Researcher: An arginine juts from a helix of our target, a DUF2750 domain-containing protein from Alteromonadales, into the acidic heavy-chain loops of an antibody Fv.

The target is: MSLGSQISAFCKDVKKHQEVWLIEFEEDQFLEWIEEDGTRVLPIWSTESRVERTLQRLDQFGNGTPCGFTFDSFVEEWLPELKEAGIKLGPNWAGDNLTGTTLFPDELIGRIERC

The starting Fv is: VH: EVQLQESGPSLVKPSQTLSLTCSVTGDSVTDDDWSWIRKFPGNKLEYMGYIEDGGSTYYHPSLKSRISITRDTSKNQYYLQLNSVTTEDTATYYCASMLLDVWGAGTTVTVSS VL: DIVLTQSPATLSVTPGDSVSLSCRASQSVYAKLHWYQQKSHESPRLLIKYISKLESGIPSRFSGSGSGTDFTLSINSVETEDFGMYFCQQSFSLPLTFGGGTKLEIK

Modelled complex:
């Protein structure tokens, strides 16, 4: 899937379902990614199915499970802390190497408002 | 509410190709991942494969040489094609969402001469 | 492929009894074990996902427990509508696999 289509699908799905999904390991431990420059990225998915197929392809995250939030609760509870910590979002990352675009939280919100 | 319904032949002769249709309502076939499952006589369930919202597929290794899952976005349908069937392919075939939380009613296919 | 072994194959009970159905995996599936019910002439119905998470609309008399390789579906006070087949299913590794099922029948 192309990088542009990952964000387009995220926008479409959020408008339709109003949900955001993370990969959760044991209690309150969520998948994060570290870019080569040290930047922390939180991968997020627009559907539970996208999380499931990602997990089924990536043996190293075998103990991870989908954890869903309403979009509003994600914006209210997660985004402020992500912004303060300088953590980027990775919407709908996919593939055997878990690839995709990263956006700062305000950039993603802007994209959702415009789509 | 998402609803799935299988359609196709109830009887297929050995060596022929089994073709089934799943009609999707309440969702777009390009908005989710969709699967095929079958249940053999004796209550053994087999996950056959899926098609992703982007069109990529996964197939059970034992079926990979004979199975094809495709879709038609204009008809909001996805399809199962199973080539070179034998009596061992006699089963009830289900379409279902990838998460297996929504299932069609099932269609029984007998492979017999 | 991960093999799921369900026991017993058949369980005969009277309405009001409490029962437990077993599912054993050939290797750890972590928490990725799910339970389905299939009544006569119906399609499978998801009851419980991720060991113990009850699906919307499923009665609270159903519960799930276990970890790793050993899992249990429990029905507290079986009702007449509960008779049918029960299957476990793992989603940890492709191909996804189902157990052989337990038939719950009236005594």
């Amino acid at each position: 899937m192309s990088l542009g289509s990952q964000i387009s699908a995220f926008c479409k799905d959020v408008k339709k379902h109003q949900e955001v999904w993370l990969i959760e390991f044991e209690e309150d431990q969520f998948l994060e990614w570290i870019e080569e420059d040290g930047t922390r990225v939180l991968p997020i998915w627009s559907t539970e199915s996208r999380v499931e197929r990602t997990l089924q392809r990536l043996d190293q995250f075998g103990n991870g499970t989908p954890c869903g939030f309403t979009f509003d609760s994600f914006v209210e509870e997660w985004l402020p802390e992500l912004k303060e910590a300088g953590i980027k979002l990775g919407p709908n990352w996919a593939g055997d190497n878990l690839t995709g675009t990263t956006l700062f939280p305000d950039e993603l919100i802007g994209r959702i408002e415009r789509c | 509410e998402v609803q799935l319904q299988e359609s196709g032949p109830s009887l297929v002769k050995p060596s022929q190709t089994l073709s089934l249709t799943c009609s999707v309502t309440g969702d777009s076939v390009t908005d989710d991942d969709w699967s095929w499952i079958r249940k053999f006589p004796g209550n053994k369930l087999e996950y056959m494969g899926y098609i992703e919202d982007g069109g990529s597929t996964y197939y059970h290794p034992s079926l990979k040489s004979r199975i094809s899952i495709t879709r038609d976005t204009s008809k909001n349908q996805y399809y199962l094609q199973l080539n070179s069937v034998t009596t061992e392919d006699t089963a009830t075939y289900y379409c279902a969402s990838m998460l297996l939380d929504v299932w069609g009613a099932g269609t029984t296919v007998t492979v017999s001469s | 492929d991960i093999v799921l072994t369900q026991s017993p194959a058949t369980l005969s009970v009277t309405p009001g009894d409490s029962v437990s159905l077993s599912c054993r995996a050939s290797q750890s599936v972590y928490a990725k074990l799910h339970w389905y019910q299939q009544k006569s002439h119906e399609s499978p119905r998801l009851l419980i996902k991720y060991i113990s998470k009850l699906e919307s609309g499923i009665p609270s008399r159903f519960s799930g427990s276990g970890s790793g390789t050993d899992f249990t579906l429990s029905i507290n006070s079986v009702e007449t509508e509960d008779f049918g087949m029960y299957f476990c299913q793992q989603s940890f590794s492709l191909p996804l696999t189902f157990g052989g099922g337990t038939k719950l029948e009236i005594k």

Modeller: Every structure here is predicted, and every outcome comes from comparing computed interfaces, not from measurement. Numbering runs sequentially along each chain, following no antibody scheme. Each candidate is compared with its parent, the best design so far.

Researcher: Heavy-chain Asp33 pairs with that arginine, target Arg53, and hydrogen-bonds to target Ser49. Light-chain Lys32 bonds to the target backbone, while heavy-chain Tyr50 and light-chain Ser91 only graze the surface. What happens to binding with heavy-chain Asp33Thr/Tyr50Gly and light-chain Lys32Tyr/Ser91Asn?

Modeller: Predicted binding gets much weaker. No reliable pose emerges. Losing the salt bridge may contribute, but the substitutions cannot be separated.

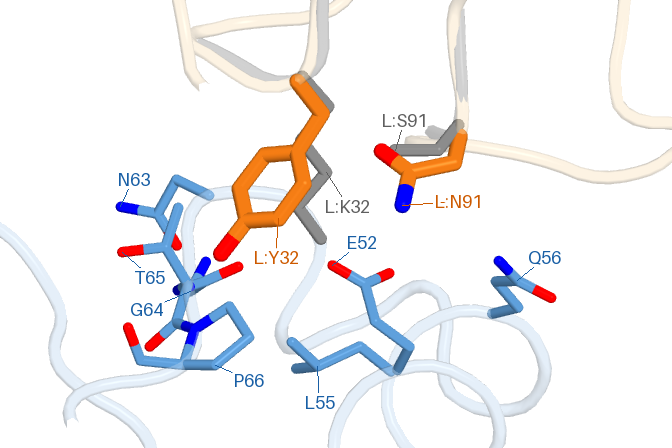
Light-chain Lys32Tyr/Ser91Asn overlaid on the parent's pose near target Glu52, Gln56 and Gly64, with old side chains gray, new ones orange and target residues blue. The close-ups each come from a single predicted structure, whose polar contacts are dashed; a bond that most other predictions lack is treated as absent in the text.

Researcher: Heavy-chain Leu99 rests against target Glu48, Ser49 and Glu52. Does Leu99Asp favor binding or disfavor it?

Modeller: It strongly disfavors it in the prediction, leaving the docking uncertain. The target's glutamates probably repel the added carboxylate.

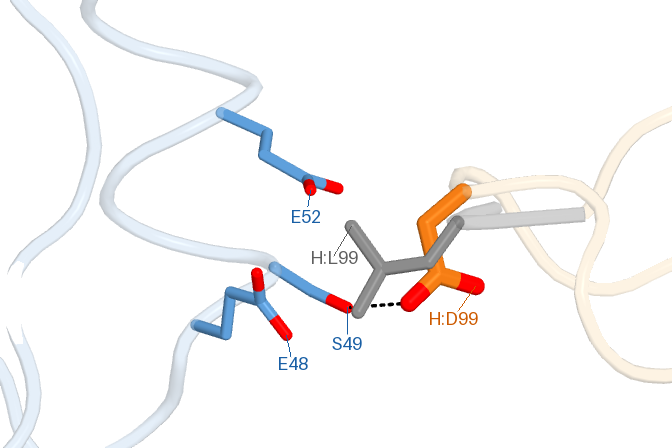
Heavy-chain Leu99Asp beside target Glu48, Ser49 and Glu52.

Researcher: Light-chain Leu96 just brushes target Gln56. Would Leu96Tyr leave the Fv binding any differently?

Modeller: Yes, it is expected to bind more weakly. Tyrosine may be too bulky, though there is no dependable pose to show that.

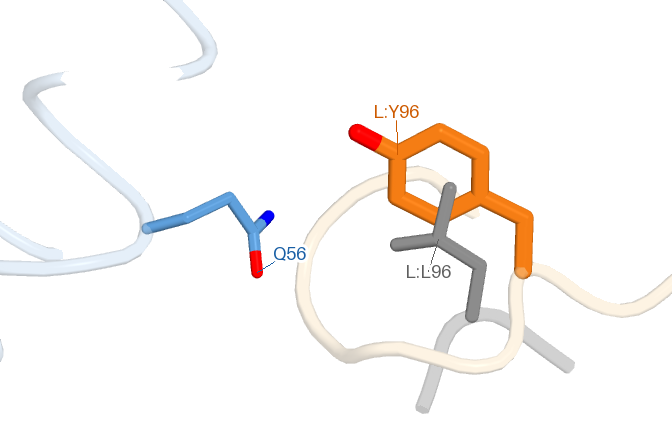
Light-chain Leu96Tyr beside target Gln56.

Researcher: Heavy-chain Asp31 pairs with target Lys12 and Lys16, and its neighbors Asp32 and Asp33 face the arginine's helix. Light-chain Tyr50 bonds to target Glu52 and covers target Thr65 and Pro66. What happens when the Fv carries heavy-chain Asp31Gln/Asp32Ser/Asp33Asn and light-chain Tyr50Arg?

Modeller: Predicted binding deteriorates sharply, and the Fv cannot be placed with confidence. The lost charges, the lost ring or both could be responsible.

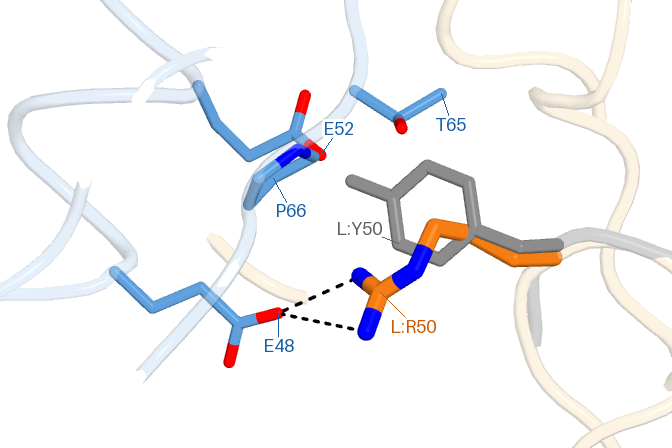
Light-chain Tyr50Arg near target Glu52, Thr65 and Pro66.

Researcher: Light-chain Ala31 makes no lasting target contact. What if we go with Ala31Asn?

Modeller: Predicted binding improves greatly, and this becomes the parent. The asparagine lies against target Asn63, with hydrogen bonds involving both backbones, which probably anchors that loop. Nearby, light-chain Ser91 gains a bond to target Glu52, although heavy-chain Asp33 loses its bond to target Ser49.

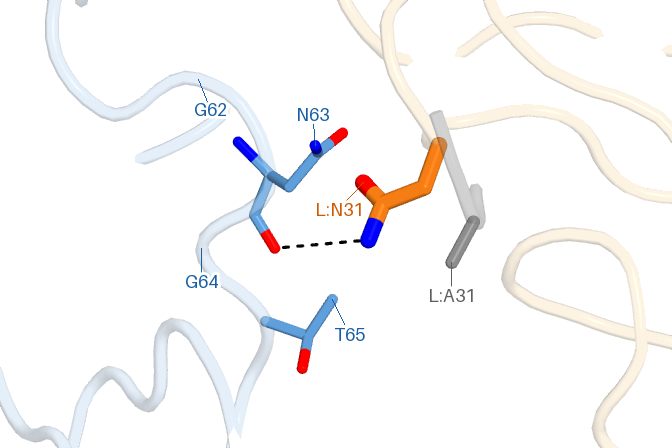
Light-chain Ala31Asn alongside target Gly62 through Thr65.

Researcher: Heavy-chain Asp27 and Glu52 pair with target Lys16 and Arg53, respectively. Light-chain Tyr30 covers target Gly62 and Asn63, and light-chain Ser91 has its new bond. Does heavy-chain Asp27Glu/Glu52Gly with light-chain Tyr30Met/Ser91Pro favor binding or disfavor it?

Modeller: It heavily disfavors modelled binding, with no trustworthy pose. Glycine removes a partner for the arginine and proline might distort its loop, but neither is tested alone.

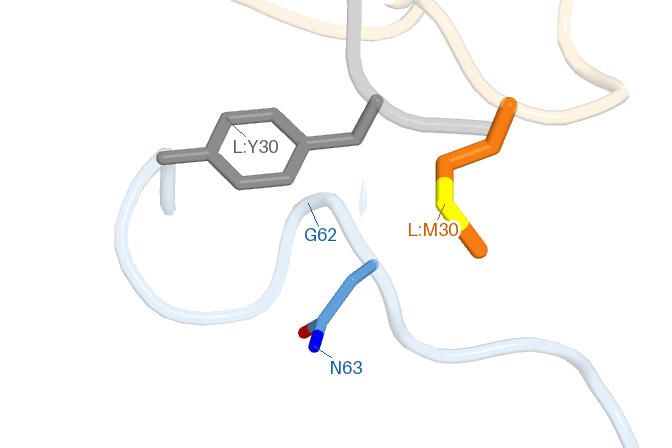
Light-chain Tyr30Met beside target Gly62 and Asn63.

Researcher: Heavy-chain Glu52 and light-chain Ser91 keep those contacts in the parent. Heavy-chain Leu99 touches target Glu48 and Glu52, and light-chain Lys53 skims target Thr65. Would heavy-chain Glu52Asp/Leu99Met with light-chain Lys53Pro/Ser91Leu bind any differently?

Modeller: Yes, far more weakly, by prediction. Methionine preserves the packing, but the shorter aspartate loses the salt bridge to target Arg53, leucine cannot bond to target Glu52, and proline makes no stable contact. Their separate costs are unknown.

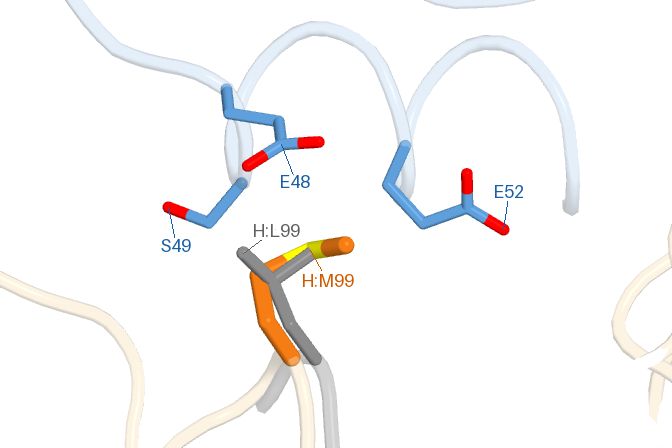
Heavy-chain Leu99Met near target Glu48, Ser49 and Glu52.

Researcher: Heavy-chain Met98 lies against target Ser49, Glu52 and Arg53. What happens when the Fv carries Met98Phe?

Modeller: Binding is predicted to improve, so this is the new parent. The ring keeps those contacts and reaches target Gln56, probably covering the helix more fully. Heavy-chain Tyr50 and Glu52 also engage target Arg57.

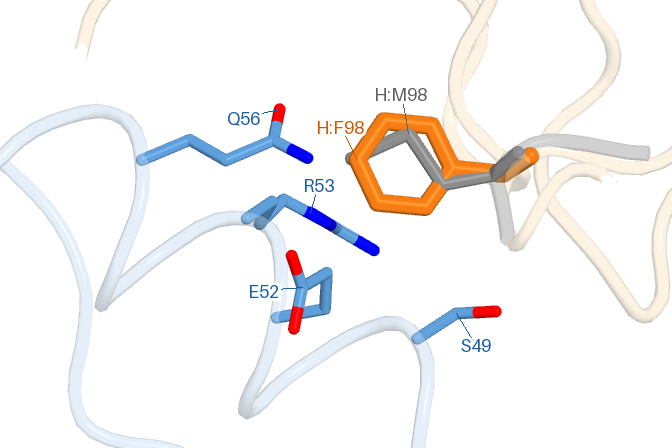
Heavy-chain Met98Phe against target Ser49, Glu52, Arg53 and Gln56.

Researcher: Heavy-chain Phe98 and Leu99 now sit on that helix, while light-chain Asn31 and Leu96 meet target Asn63 and Gln56, respectively. What happens with heavy-chain Phe98Arg/Leu99Trp and light-chain Asn31Ala/Leu96Phe?

Modeller: Computed binding gets much weaker. Tryptophan and the new phenylalanine both touch the helix, but the new arginine approaches target Arg53 and alanine gives up the bonds to target Asn63. Repulsion and lost anchoring plausibly contribute.

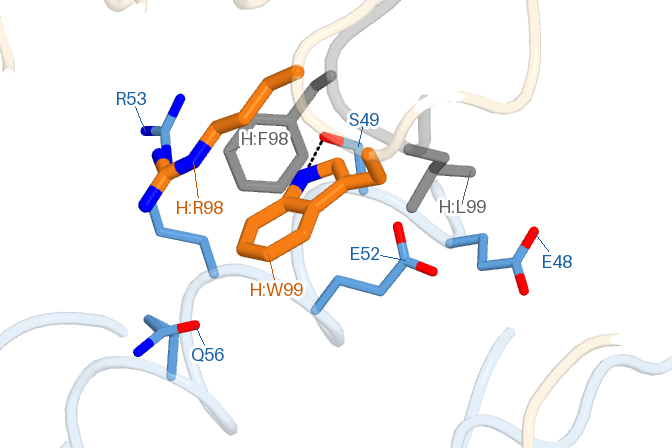
Heavy-chain Phe98Arg/Leu99Trp near target Ser49, Glu52, Arg53 and Gln56.

Researcher: Light-chain Ser91 hydrogen-bonds to target Glu52. Does Ser91Ala favor binding or disfavor it?

Modeller: Neither, the prediction suggests, and the parent stays. The bond disappears with the hydroxyl, so it seems dispensable, and its loss alone is unlikely to explain the earlier setbacks.

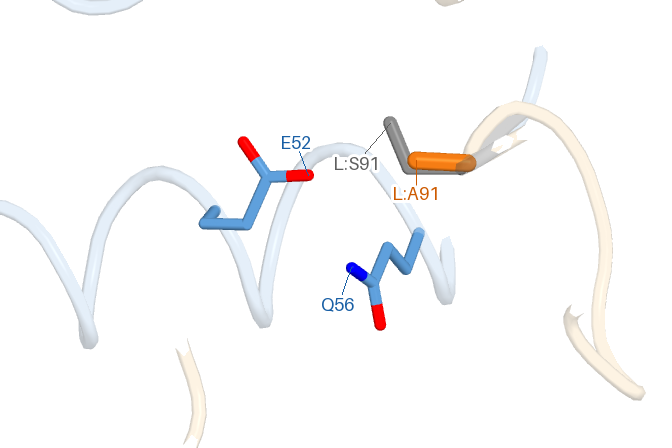
Light-chain Ser91Ala near target Glu52 and Gln56.

Researcher: Heavy-chain Phe98 touches target Arg53 and its helical neighbors. Would Phe98Glu bind any differently from the parent?

Modeller: Yes, much more weakly in the model. Glutamate hydrogen-bonds to target Gln56 but loses the packing and forms no salt bridge with the arginine. This spot apparently needs nonpolar surface.

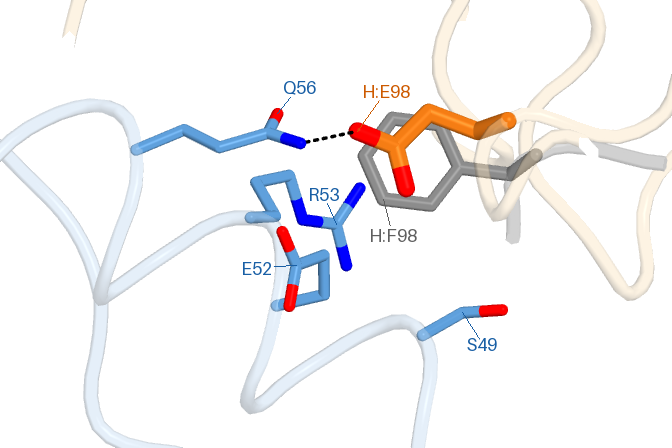
Heavy-chain Phe98Glu near target Ser49, Glu52, Arg53 and Gln56.

Researcher: Heavy-chain Asp27, Asp32 and Asp33 engage target Lys16, Ser49 and Arg53, respectively, and light-chain Leu94 touches target Gln56 and Arg57. What happens when the Fv carries heavy-chain Asp27Trp/Asp32Gln/Asp33Ser and light-chain Leu94Trp?

Modeller: Expected binding deteriorates badly. The heavy-chain tryptophan meets target His17, and glutamine and serine bond to target Ser49 and Arg53, but the light-chain tryptophan finds no steady partner. These contacts may be poor replacements for the salt bridges.

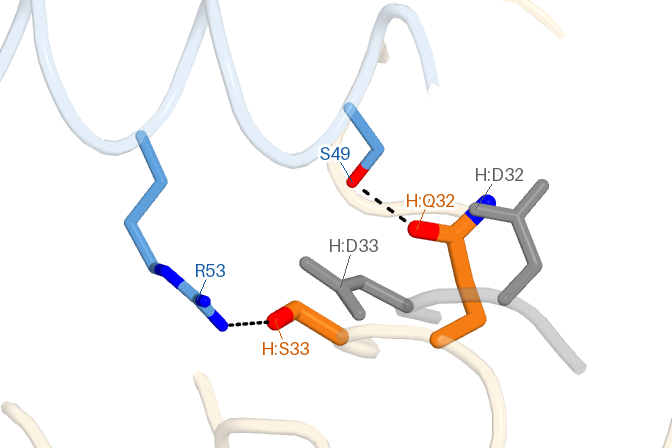
Heavy-chain Asp32Gln/Asp33Ser beside target Ser49 and Arg53.

Researcher: Light-chain Phe92 leans on target Asp59. What if we go with Phe92Trp?

Modeller: Predicted binding is roughly unchanged, so phenylalanine stays. The larger ring also reaches target Gly62, apparently to little benefit.

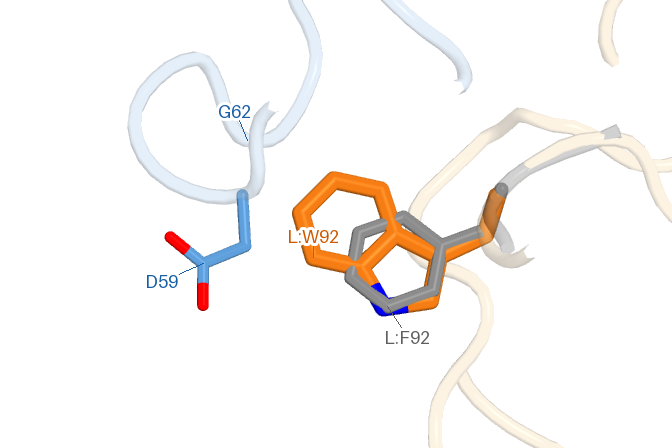
Light-chain Phe92Trp beside target Asp59 and Gly62.

Researcher: Heavy-chain Gly54 has no consistent contact with the target. Does Gly54Ser favor binding or disfavor it?

Modeller: Neither, as modelled. Serine makes no consistent contact either, which probably explains it, and we keep the parent.

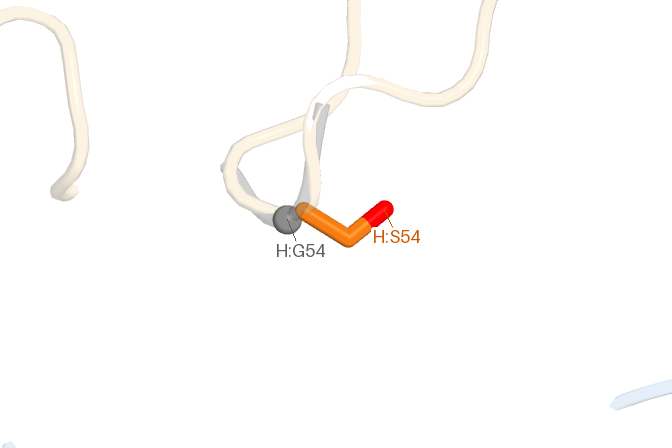
Heavy-chain Gly54Ser, with no target residue close enough to draw.

Researcher: Heavy-chain Asp32 bonds to target Ser49. Light-chain Val29 has no regular partner, light-chain Lys32 meets target Leu55 and the backbone of target Gly62 and Gly64, and light-chain Leu94 touches target Gln56 and Arg57. Would heavy-chain Asp32Glu with light-chain Val29Ile/Lys32Arg/Leu94His bind any differently?

Modeller: Yes, more strongly by prediction, and all are carried forward. Glutamate bonds to target His17 instead, histidine bonds to target Gln56, arginine keeps lysine's contacts, and isoleucine stays out of the interface. The new hydrogen bonds may outweigh lost contacts with target Arg57 and Lys12, but no single substitution can take the credit.

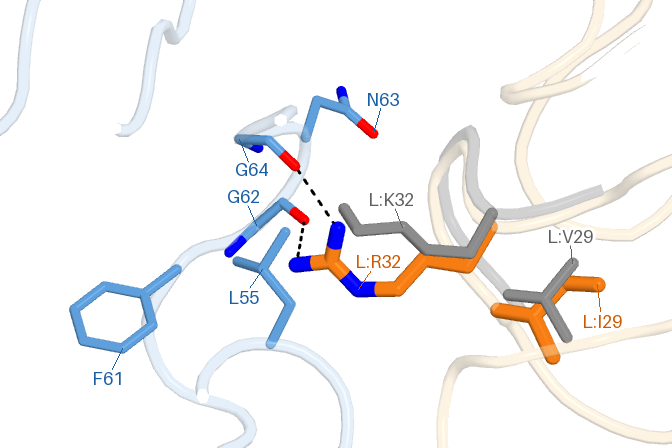
Light-chain Val29Ile/Lys32Arg near target Leu55, Gly62 and Gly64.

Researcher: In this parent, heavy-chain Phe98 still spans target Ser49, Glu52, Arg53 and Gln56. What happens when it carries the reversion Phe98Met?

Modeller: Predicted binding deteriorates. Methionine touches only target Glu52 and Arg53, supporting the idea that the ring's wider coverage matters.

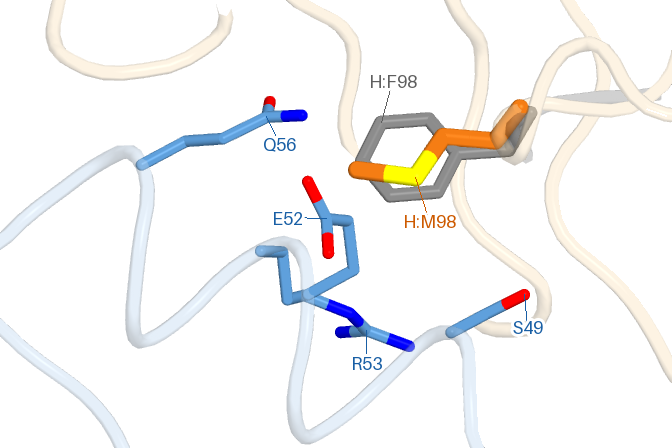
Heavy-chain Phe98Met near target Ser49, Glu52, Arg53 and Gln56.

Researcher: Starting from the same ring and contacts, what happens with heavy-chain Phe98Arg alone?

Modeller: Modelled binding gets much weaker. Arginine bonds to target Gln56 but presses its positive charge against target Arg53, and light-chain contacts with target Gln56 fall away. Repulsion likely adds to the cost of losing the ring.

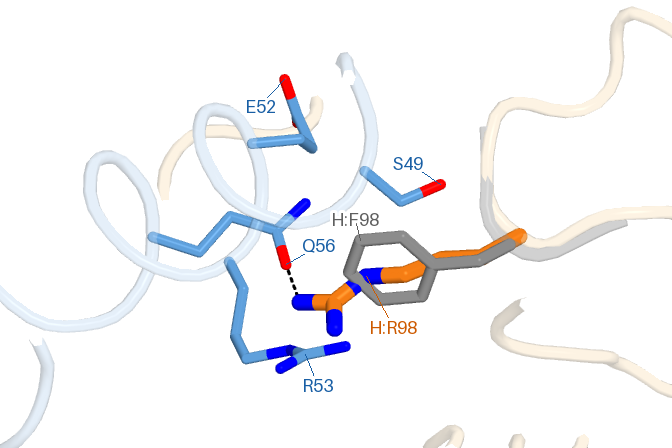
Heavy-chain Phe98Arg near target Ser49, Glu52, Arg53 and Gln56.

Researcher: Which design is best overall?

Modeller: The one carrying heavy-chain Asp32Glu/Met98Phe and light-chain Val29Ile/Ala31Asn/Lys32Arg/Leu94His. Its interface is confidently modelled, and its predicted binding is far better than the starting Fv's.

Its sequence is: VH: EVQLQESGPSLVKPSQTLSLTCSVTGDSVTDEDWSWIRKFPGNKLEYMGYIEDGGSTYYHPSLKSRISITRDTSKNQYYLQLNSVTTEDTATYYCASFLLDVWGAGTTVTVSS VL: DIVLTQSPATLSVTPGDSVSLSCRASQSIYNRLHWYQQKSHESPRLLIKYISKLESGIPSRFSGSGSGTDFTLSINSVETEDFGMYFCQQSFSHPLTFGGGTKLEIK

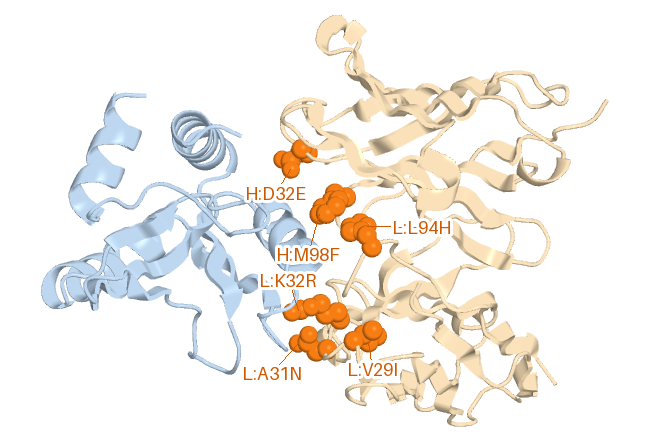
The final complex, with the target pale blue, the Fv pale orange and side chains that differ from the start as orange spheres.

Researcher: What does this target want from a binder?

Modeller: The predictions favor nonpolar cover over the target helix, with phenylalanine at heavy-chain 98 and leucine at heavy-chain 99. On the neighboring loop they favor hydrogen bonding, most clearly from light-chain Asn31 to target Asn63. The best design also has light-chain Arg32 reaching that loop's backbone, light-chain Tyr30 and Tyr50 lying alongside, and light-chain His94 bonding to target Gln56.

They also favor keeping the acidic side chains: heavy-chain Asp33, Glu52 and Asp53 around target Arg53, and heavy-chain Asp27 and Asp31 at the target's lysines. That evidence is softer, since none is changed alone.

They argue against either charge at heavy-chain 98, aspartate at heavy-chain 99 and tyrosine at light-chain 96. Modest changes at light-chain 91 and 92 or heavy-chain 54 appear tolerated, but bring no predicted gain.